Biochemist: The target is an MPN domain-containing protein from Erythrobacteraceae, possibly just one domain.

Target sequence: MTGISIPDGLLLAMRDMHTERMVAIFADTHGRMLAHELVAEGDHTGLRLSLRQIFTKALSRDARRMVLAHNHPSGSAEPSDSDIASTRRLNQFAASLGIALEDHLIIGKDAITSMRARKFIV

Starting nanobody: QVQLVESGGGLVQAGGSLRLSCAASGYTFSIFIMGWFRQAPGKEREGVAAMMSDGSAALYADSVKGRFTISRDKGKNTVYLQMDSLKPEDTATYYCAALTETGPDDLEFQWGQGTQVTVSS

Predicted complex (target, then binder):
């Protein structure tokens, strides 16, 4: 787990959703949560991610650290190739702006996958 | 492609002030963040300050908070960096940067040529 406090009810609520949703949890340099916000929503076939929207919200919150979480309605906690690629791209741009992407959590039915623990994020 | 032109660099004594400006032109897609980066000889390029293109929010490196202020002209894609209480450690080439959306889900940093800031002790 990251050093950022994540509301327990948030991850549980996301597990049961019928569409893919991505939430960003924004925190200060000390890991205290500033906000959590919906940053992308998809249909049964995919998630539409807007890096512009993520960074707009991050700067508006003066965020220095963030965690992404999204669910797979299929119940799988495995990241897709697209999930990995977009996470790495987000991580690169966040680092350039001085914002740490601490993790990206994939919420499945029976498991949560940490991309950082799986070494998809360096 | 966005073209970024920096100006305002120079030599200044420690404790002094300088104001950098950066004008963006030639853009055919959204600029949503503009900011300043710096690179001292032998060091990695680092972010200094960034601002939303609409001026609604700004972010600063810890090393410059309280001394540097990023601002912009309304109606233009021009940003400024007011640098006060300058220290020799602030000596670097300062680059203007813009984060642009070049297509759906395509982001790109665009960079200026840089302007030298030298702070003498």
């Amino acid at each position: 787990m990251t050093g950022i406090s994540i509301p327990d009810g948030l991850l549980l609520a996301m597990r049961d959703m019928h569409t893919e949703r991505m939430v960003a949890i924004f925190a200060d340099t000390h890991g205290r949560m500033l906000a959590h916000e919906l940053v992308a929503e998809g249909d049964h076939t995919g998630l539409r991610l807007s890096l512009r929207q993520i960074f707009t919200k991050a700067l508006s919150r003066d965020a220095r650290r963030m965690v992404l979480a999204h669910n797979h309605p299929s119940g799988s906690a495995e990241p897709s190739d697209s999930d990995i690629a977009s996470t790495r791209r987000l991580n690169q741009f966040a680092a350039s702006l001085g914002i740490a992407l601490e993790d990206h959590l994939i919420i499945g039915k029976d498991a949560i996958t940490s991309m950082r623990a799986r070494k998809f994020i360096v | 492609q966005v073209q970024l032109v920096e100006s305002g660099g120079g030599l200044v004594q420690a404790g002094g002030s300088l104001r950098l400006s950066c004008a963006a032109s030639g853009y055919t897609f959204s600029i949503f963040i503009m900011g300043w980066f710096r690179q001292a000889p032998g060091k990695e390029r680092e972010g200094v300050a960034a601002m939303m293109s609409d001026g609604s929010a700004a972010l600063y490196a810890d090393s410059v908070k309280g001394r540097f202020t990023i601002s912009r002209d309304k109606g233009k894609n021009t940003v400024y960096l007011q640098m006060d209480s300058l220290k020799p450690e602030d000596t670097a080439t300062y680059y203007c940067a813009a984060l642009t959306e070049t297509g759906p889900d395509d982001l790109e940093f665009q960079w200026g040529q840089g302007t030298q800031v030298t702070v003498s002790s």

Where is the site?

Structural biologist: On a mostly helical surface with adjoining loops. All structures and binding outcomes here are computed predictions, not measurements. Numbering runs sequentially along each chain, without an antibody scheme. The starting nanobody, our first parent, has no reliable pose.

Biochemist: So there are no contacts to go on. What are Phe32Tyr in CDR1 and Leu107Ile in CDR3 likely to do to binding?

Structural biologist: Likely diminish it. The pose stays uncertain, so contacts can't explain why.

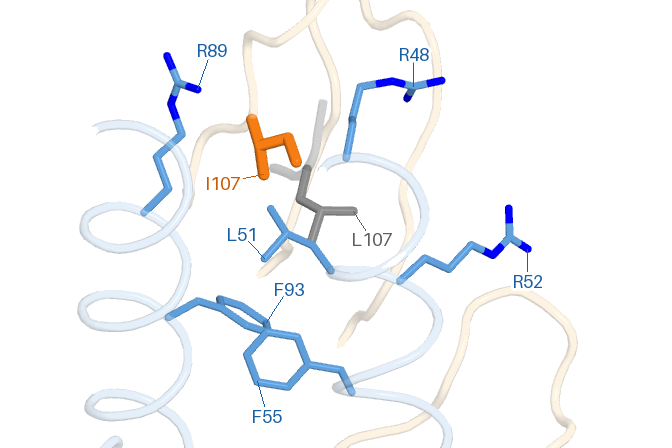
Leu107Ile near target Leu51 and Phe93, with the old side chain gray, the new orange and target residues blue. Throughout, dashed lines are the polar contacts of just the one model drawn; the text counts only contacts that most of the models share.

Biochemist: Is the CDR2 variant Ala57Val with Leu59Ile a stronger or weaker binder than the parent?

Structural biologist: Weaker, by prediction, again without a dependable pose to interpret.

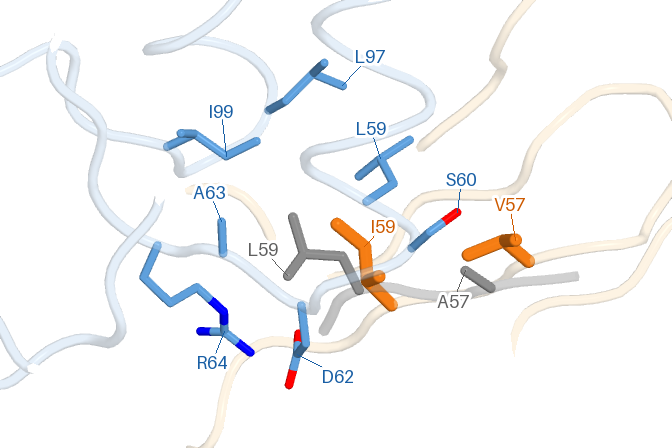
Ala57Val and Leu59Ile near target Leu59 and Arg64.

Biochemist: Assess whether Leu107Val with Phe109Trp, in CDR3, damages binding.

Structural biologist: It doesn't; predicted binding improves, making this the parent. A pose emerges: Val107 lies against target Leu51 and Phe93, with a backbone hydrogen bond to Arg89. Trp109 meets target Phe93 and Leu97 and hydrogen-bonds to Ser96. Both plausibly anchor the loop on this hydrophobic patch, though neither earns separate credit.

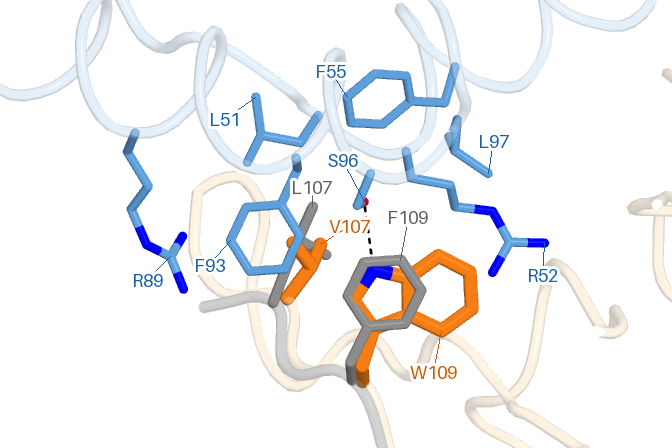
Leu107Val and Phe109Trp near target Leu51, Phe93 and Ser96.

Biochemist: Ser53 in CDR2 has no consistent target contact. Claim: Ser53Val and the parent bind about equally. True or false?

Structural biologist: False; the variant is predicted to bind better and becomes the parent. Val53 makes no consistent contact either, and binder Leu59 loses touch with target Leu59, so contacts don't explain the gain.

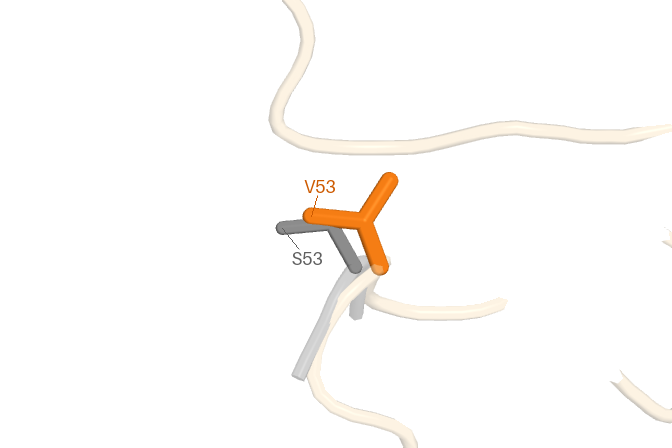
Ser53Val, with no target residue close enough to draw.

Biochemist: Binder Leu99 touches target Phe93, and binder Asp106 salt-bridges target Arg89. Would Leu99Ile with Asp106Glu make the binder better?

Structural biologist: Probably not; it looks far worse in the model. Ile99 still touches target Phe93, but Glu106 only grazes Arg89. The longer acid may misplace its charge.

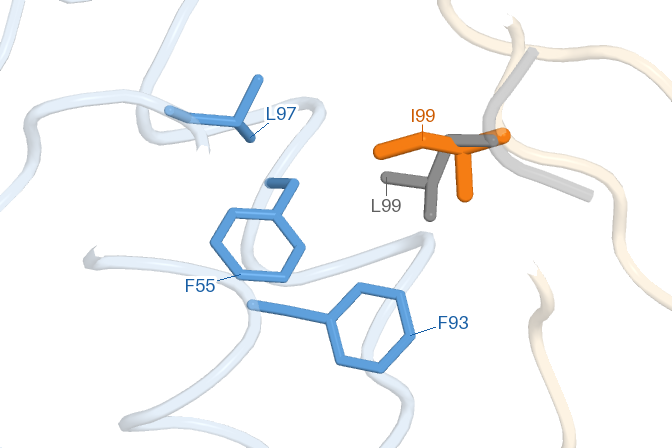
Leu99Ile near target Phe55, Phe93 and Leu97.

Biochemist: In CDR3, Thr102 has no regular partner, while Trp109 hydrogen-bonds to target Ser96. What are Thr102Ile and Trp109Phe likely to do?

Structural biologist: Likely diminish binding, the prediction says. Ile102 brushes target Arg89. Phe109 keeps the packing but lacks tryptophan's ring NH, so the lost hydrogen bond may matter. Binder Ala57 also leaves target Leu59.

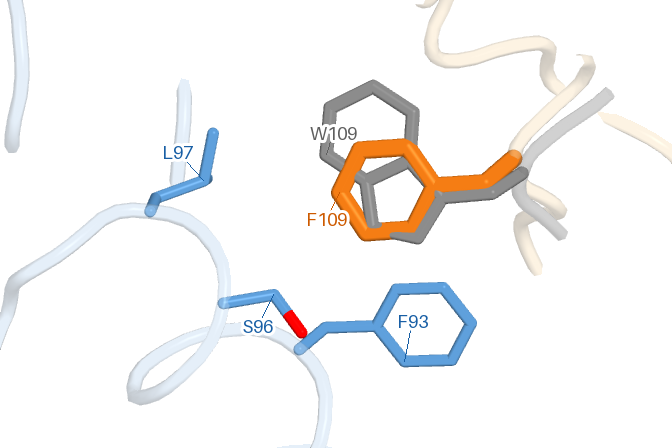
Trp109Phe near target Phe93, Ser96 and Leu97.

Biochemist: Binder Asp105 salt-bridges target Arg48. Is Asp105Glu, with Trp109Leu on the hydrophobic patch, stronger or weaker than the parent?

Structural biologist: Far weaker, as computed, with no reliable pose. Losing the broad indole ring is a plausible cause, though this step doesn't isolate it.

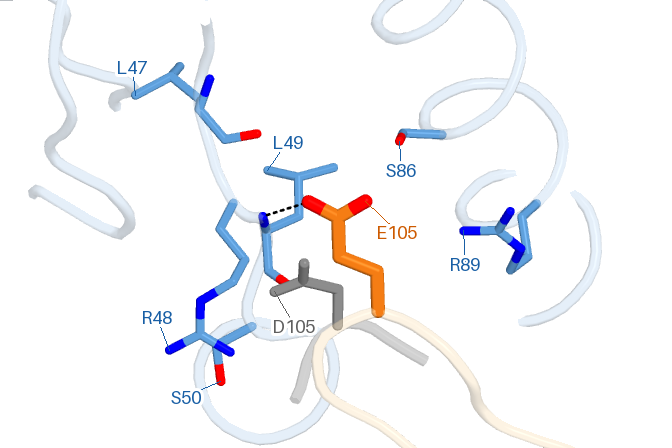
Asp105Glu near target Arg48 and Leu49.

Biochemist: Binder Phe32 rests against target Arg52. Does Phe32Ser damage binding when Asp105Val also removes the acid facing target Arg48?

Structural biologist: It does; predicted binding suffers greatly, and the pose becomes uncertain. Giving up both aromatic packing and a charge pair may be responsible.

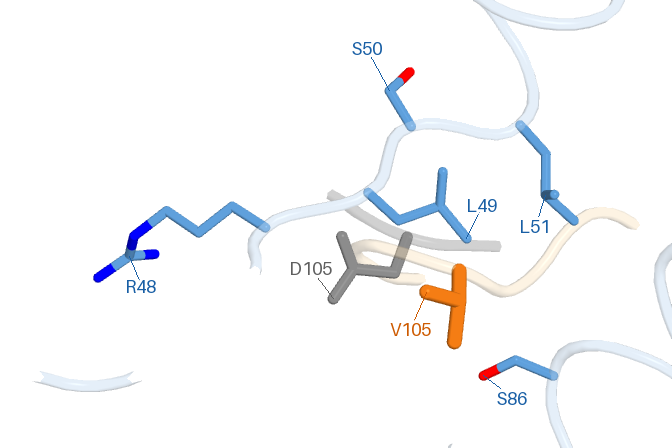
Asp105Val near target Arg48 and Leu49.

Biochemist: Phe32Trp and Trp109Phe change the rings on target Arg52 and Phe93, respectively. Claim: binding stays about equal. True or false?

Structural biologist: False; modelled binding is far worse, without a trustworthy pose. Aromatic character alone apparently isn't enough for at least one position.

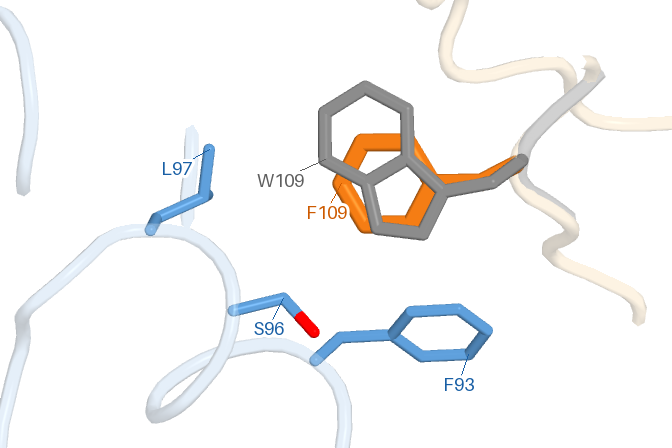
Trp109Phe beside target Phe93 and Ser96.

Biochemist: Binder Gly103 has no lasting contact, and Asp105 pairs with target Arg48. Would Gly103Ser with Asp105Glu make the binder better?

Structural biologist: Probably, yes; predicted binding improves, and this becomes the parent. Ser103 finds no regular partner, while Glu105 now lies against target Leu49. Serine might restrain the loop, or glutamate's reach might help.

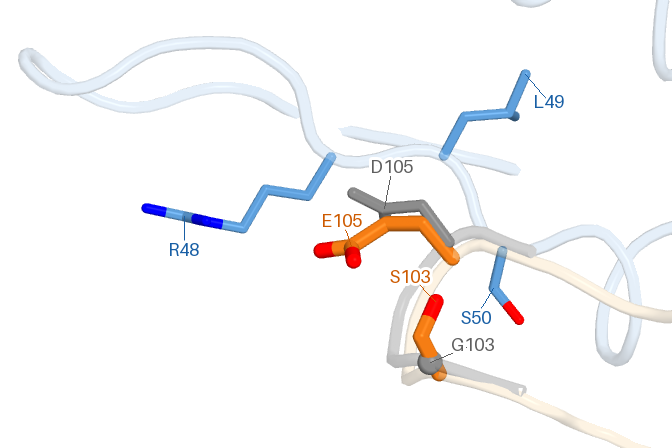
Gly103Ser and Asp105Glu with target Arg48, Leu49 and Ser50.

Biochemist: Binder Glu105 touches target Leu49, and Val107 touches target Leu51 and Phe93. What are Glu105Asp and Val107Leu likely to do?

Structural biologist: Diminish predicted binding sharply. Asp105 salt-bridges target Arg48, and Leu107 adds target Phe55. However, target Arg89 loses both the backbone hydrogen bond and its salt bridge with binder Glu108, suggesting the loop shifts unfavorably.

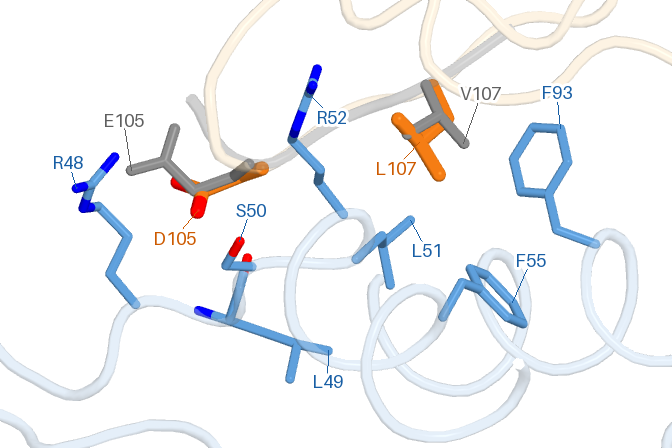
Glu105Asp and Val107Leu near target Arg48, Leu51 and Phe55.

Biochemist: Phe32Ile and Asp106Glu alter the partners of target Arg52 and Arg89. Stronger or weaker than the parent?

Structural biologist: Far weaker in the prediction, with no dependable pose. A flat ring may suit the first arginine and a short acid the second, but their effects aren't separable.

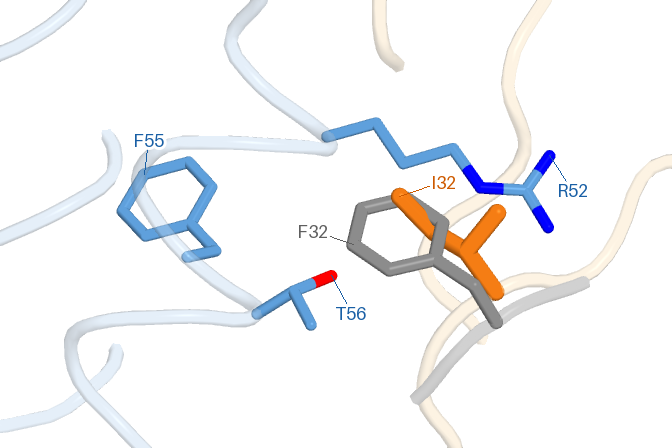
Phe32Ile near target Arg52, Phe55 and Thr56.

Biochemist: Assess whether Glu105Asp, beside target Leu49, with Trp109Phe, beside target Ser96, damages binding.

Structural biologist: It does; computed binding suffers heavily. Asp105 pairs with target Arg48, but Phe109 loses target Leu97 and the Ser96 hydrogen bond, and binder Glu108 loses its bridge to target Arg89. Those losses probably outweigh the gain.

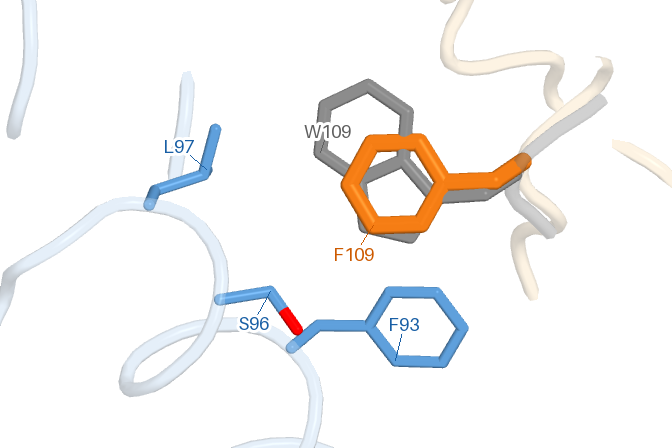
Trp109Phe with target Phe93, Ser96 and Leu97.

Biochemist: Binder Val107 sits against target Leu51 and Phe93. Claim: Val107Trp alone binds about as well as the parent. True or false?

Structural biologist: False; it is predicted to bind far worse. Trp107 keeps the backbone hydrogen bond and touches more residues, but other contacts rearrange: binder Asp106 loses its bridge to target Arg89, and binder Glu101 its packing against target Arg52. The bulk seemingly displaces its neighbors.

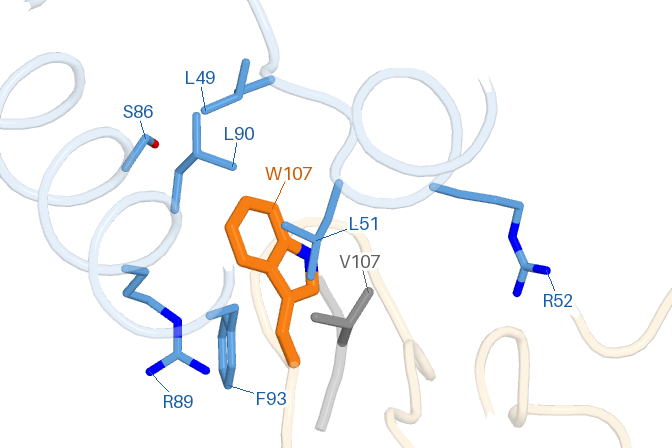
Val107Trp among target Leu49, Leu51, Arg89 and Phe93.

Biochemist: Met34 in CDR1 has no consistent contact; Met52 in CDR2 touches target Thr56 and Leu59. Would Met34Arg with Met52Leu make the binder better?

Structural biologist: Probably, yes; modelled binding improves, so both carry forward. Leu52 keeps those partners, Arg34 has none, and binder Leu59 gains target Asp62. The less flexible leucine may fit better, but contacts don't reveal which mutation helps.

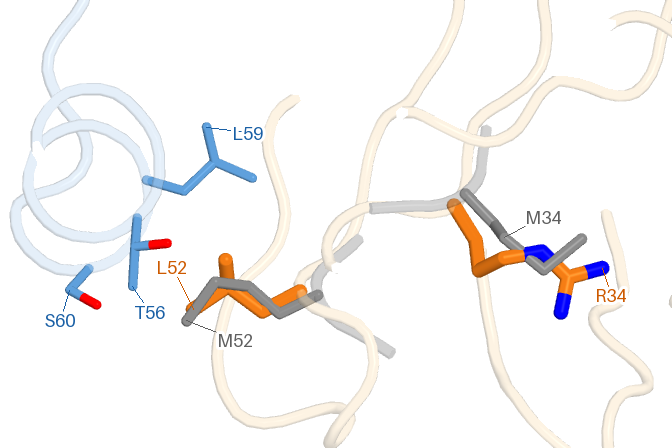
Met34Arg and Met52Leu with target Thr56, Leu59 and Ser60.

Biochemist: Binder Leu59 now touches target Leu59, Asp62, Arg64 and Ile99. What's Leu59Gly likely to do?

Structural biologist: Diminish binding, according to the model. Gly59 only skims target Leu59 and Asp62, and binder Ala57 loses target Leu59, although binder Ile33 gains target Phe55. Removing the side chain probably leaves a gap.

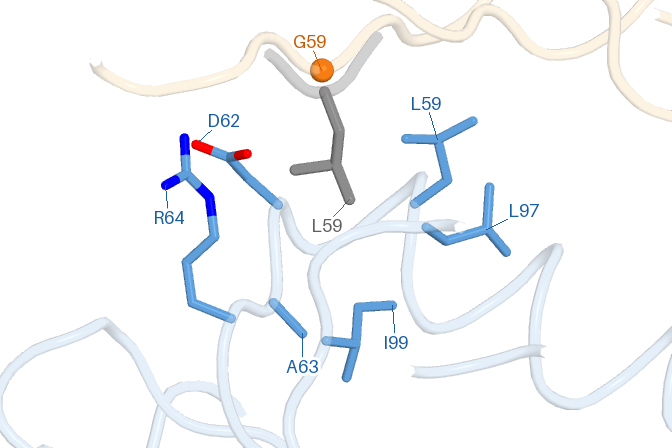
Leu59Gly near target Leu59, Asp62, Arg64 and Ile99.

Biochemist: Binder Phe32 and Leu99 contact target Arg52 and Phe93, respectively. Is Phe32Ile with Leu99Pro stronger or weaker than the parent?

Structural biologist: Predicted to be far weaker, with no reliable placement. Proline may distort CDR3, and losing the ring may also cost packing.

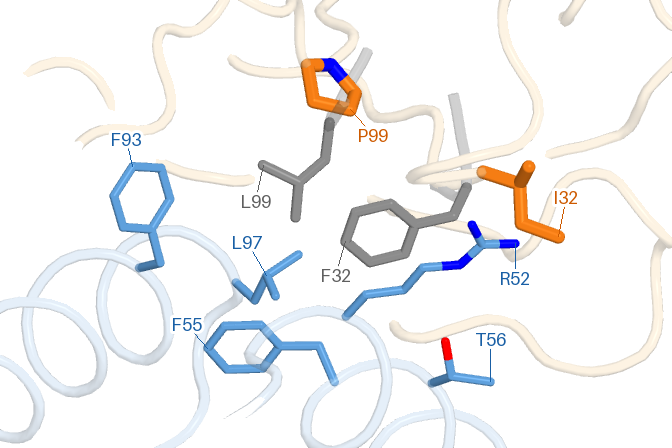
Phe32Ile and Leu99Pro laid onto the parent's pose, near target Arg52 and Phe93.

Biochemist: Binder Phe32 lies on target Arg52, and Glu108 salt-bridges target Arg89. Does Phe32Glu with Glu108Gln damage binding?

Structural biologist: It does; expected binding suffers badly. Glu32 salt-bridges target Arg52 and hydrogen-bonds to Thr56, but neutral Gln108 loses its bridge and merely brushes target Phe93. Packing shifts elsewhere too. The new charge pair apparently can't cover the losses.

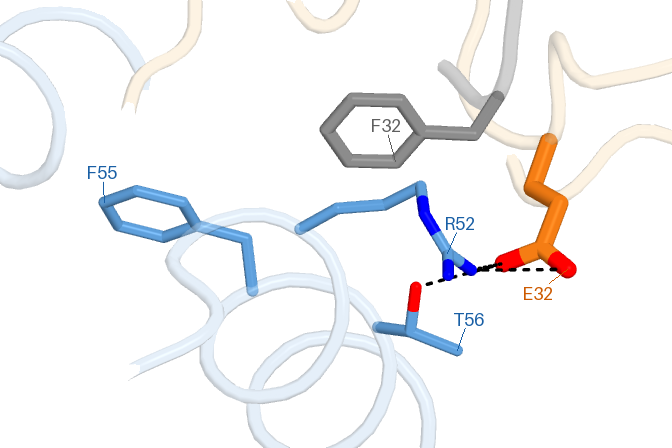
Phe32Glu near target Arg52 and Thr56.

Biochemist: Which design comes out best overall?

Structural biologist: The one carrying Met34Arg, Met52Leu, Ser53Val, Gly103Ser, Asp105Glu, Leu107Val and Phe109Trp. It is predicted to bind far better than the start, with a confidently modelled interface.

Final sequence: QVQLVESGGGLVQAGGSLRLSCAASGYTFSIFIRGWFRQAPGKEREGVAAMLVDGSAALYADSVKGRFTISRDKGKNTVYLQMDSLKPEDTATYYCAALTETSPEDVEWQWGQGTQVTVSS

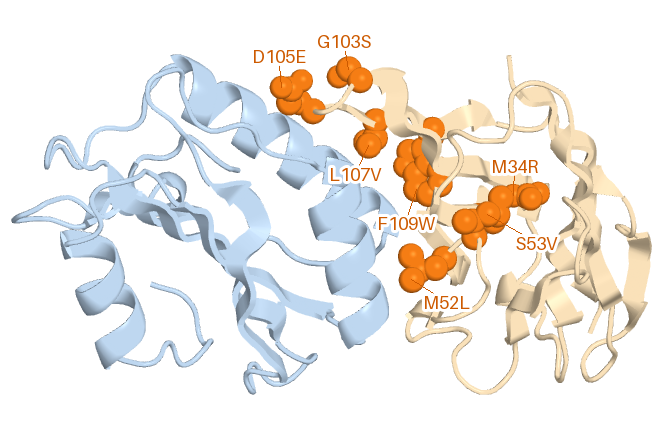
The final complex, target pale blue and binder pale orange, with side chains that differ from the start as orange spheres.

Biochemist: What does this target want from a binder?

Structural biologist: The predictions favor hydrophobic packing bordered by acids. Compact Val107, hydrogen-bonding Trp109 and Leu99 gather around target Phe93. Binder Ile33, Leu52, Ala57 and Leu59 surround target Leu59, and binder Phe32 lies against target Arg52.

Binder acids meet the target's arginines: in the final model, Glu101 pairs with Arg52, Glu105 with Arg48, Asp106 and Glu108 with Arg89, and framework Asp62 with Arg64.

The predictions argue most directly against tryptophan at binder position 107 and glycine at 59. They also discourage replacing Phe32, Leu99, Asp106, Glu108 or Trp109, though that evidence comes from paired mutations. Above all, they favor preserving the bonds to target Arg89 over adding contacts at their expense.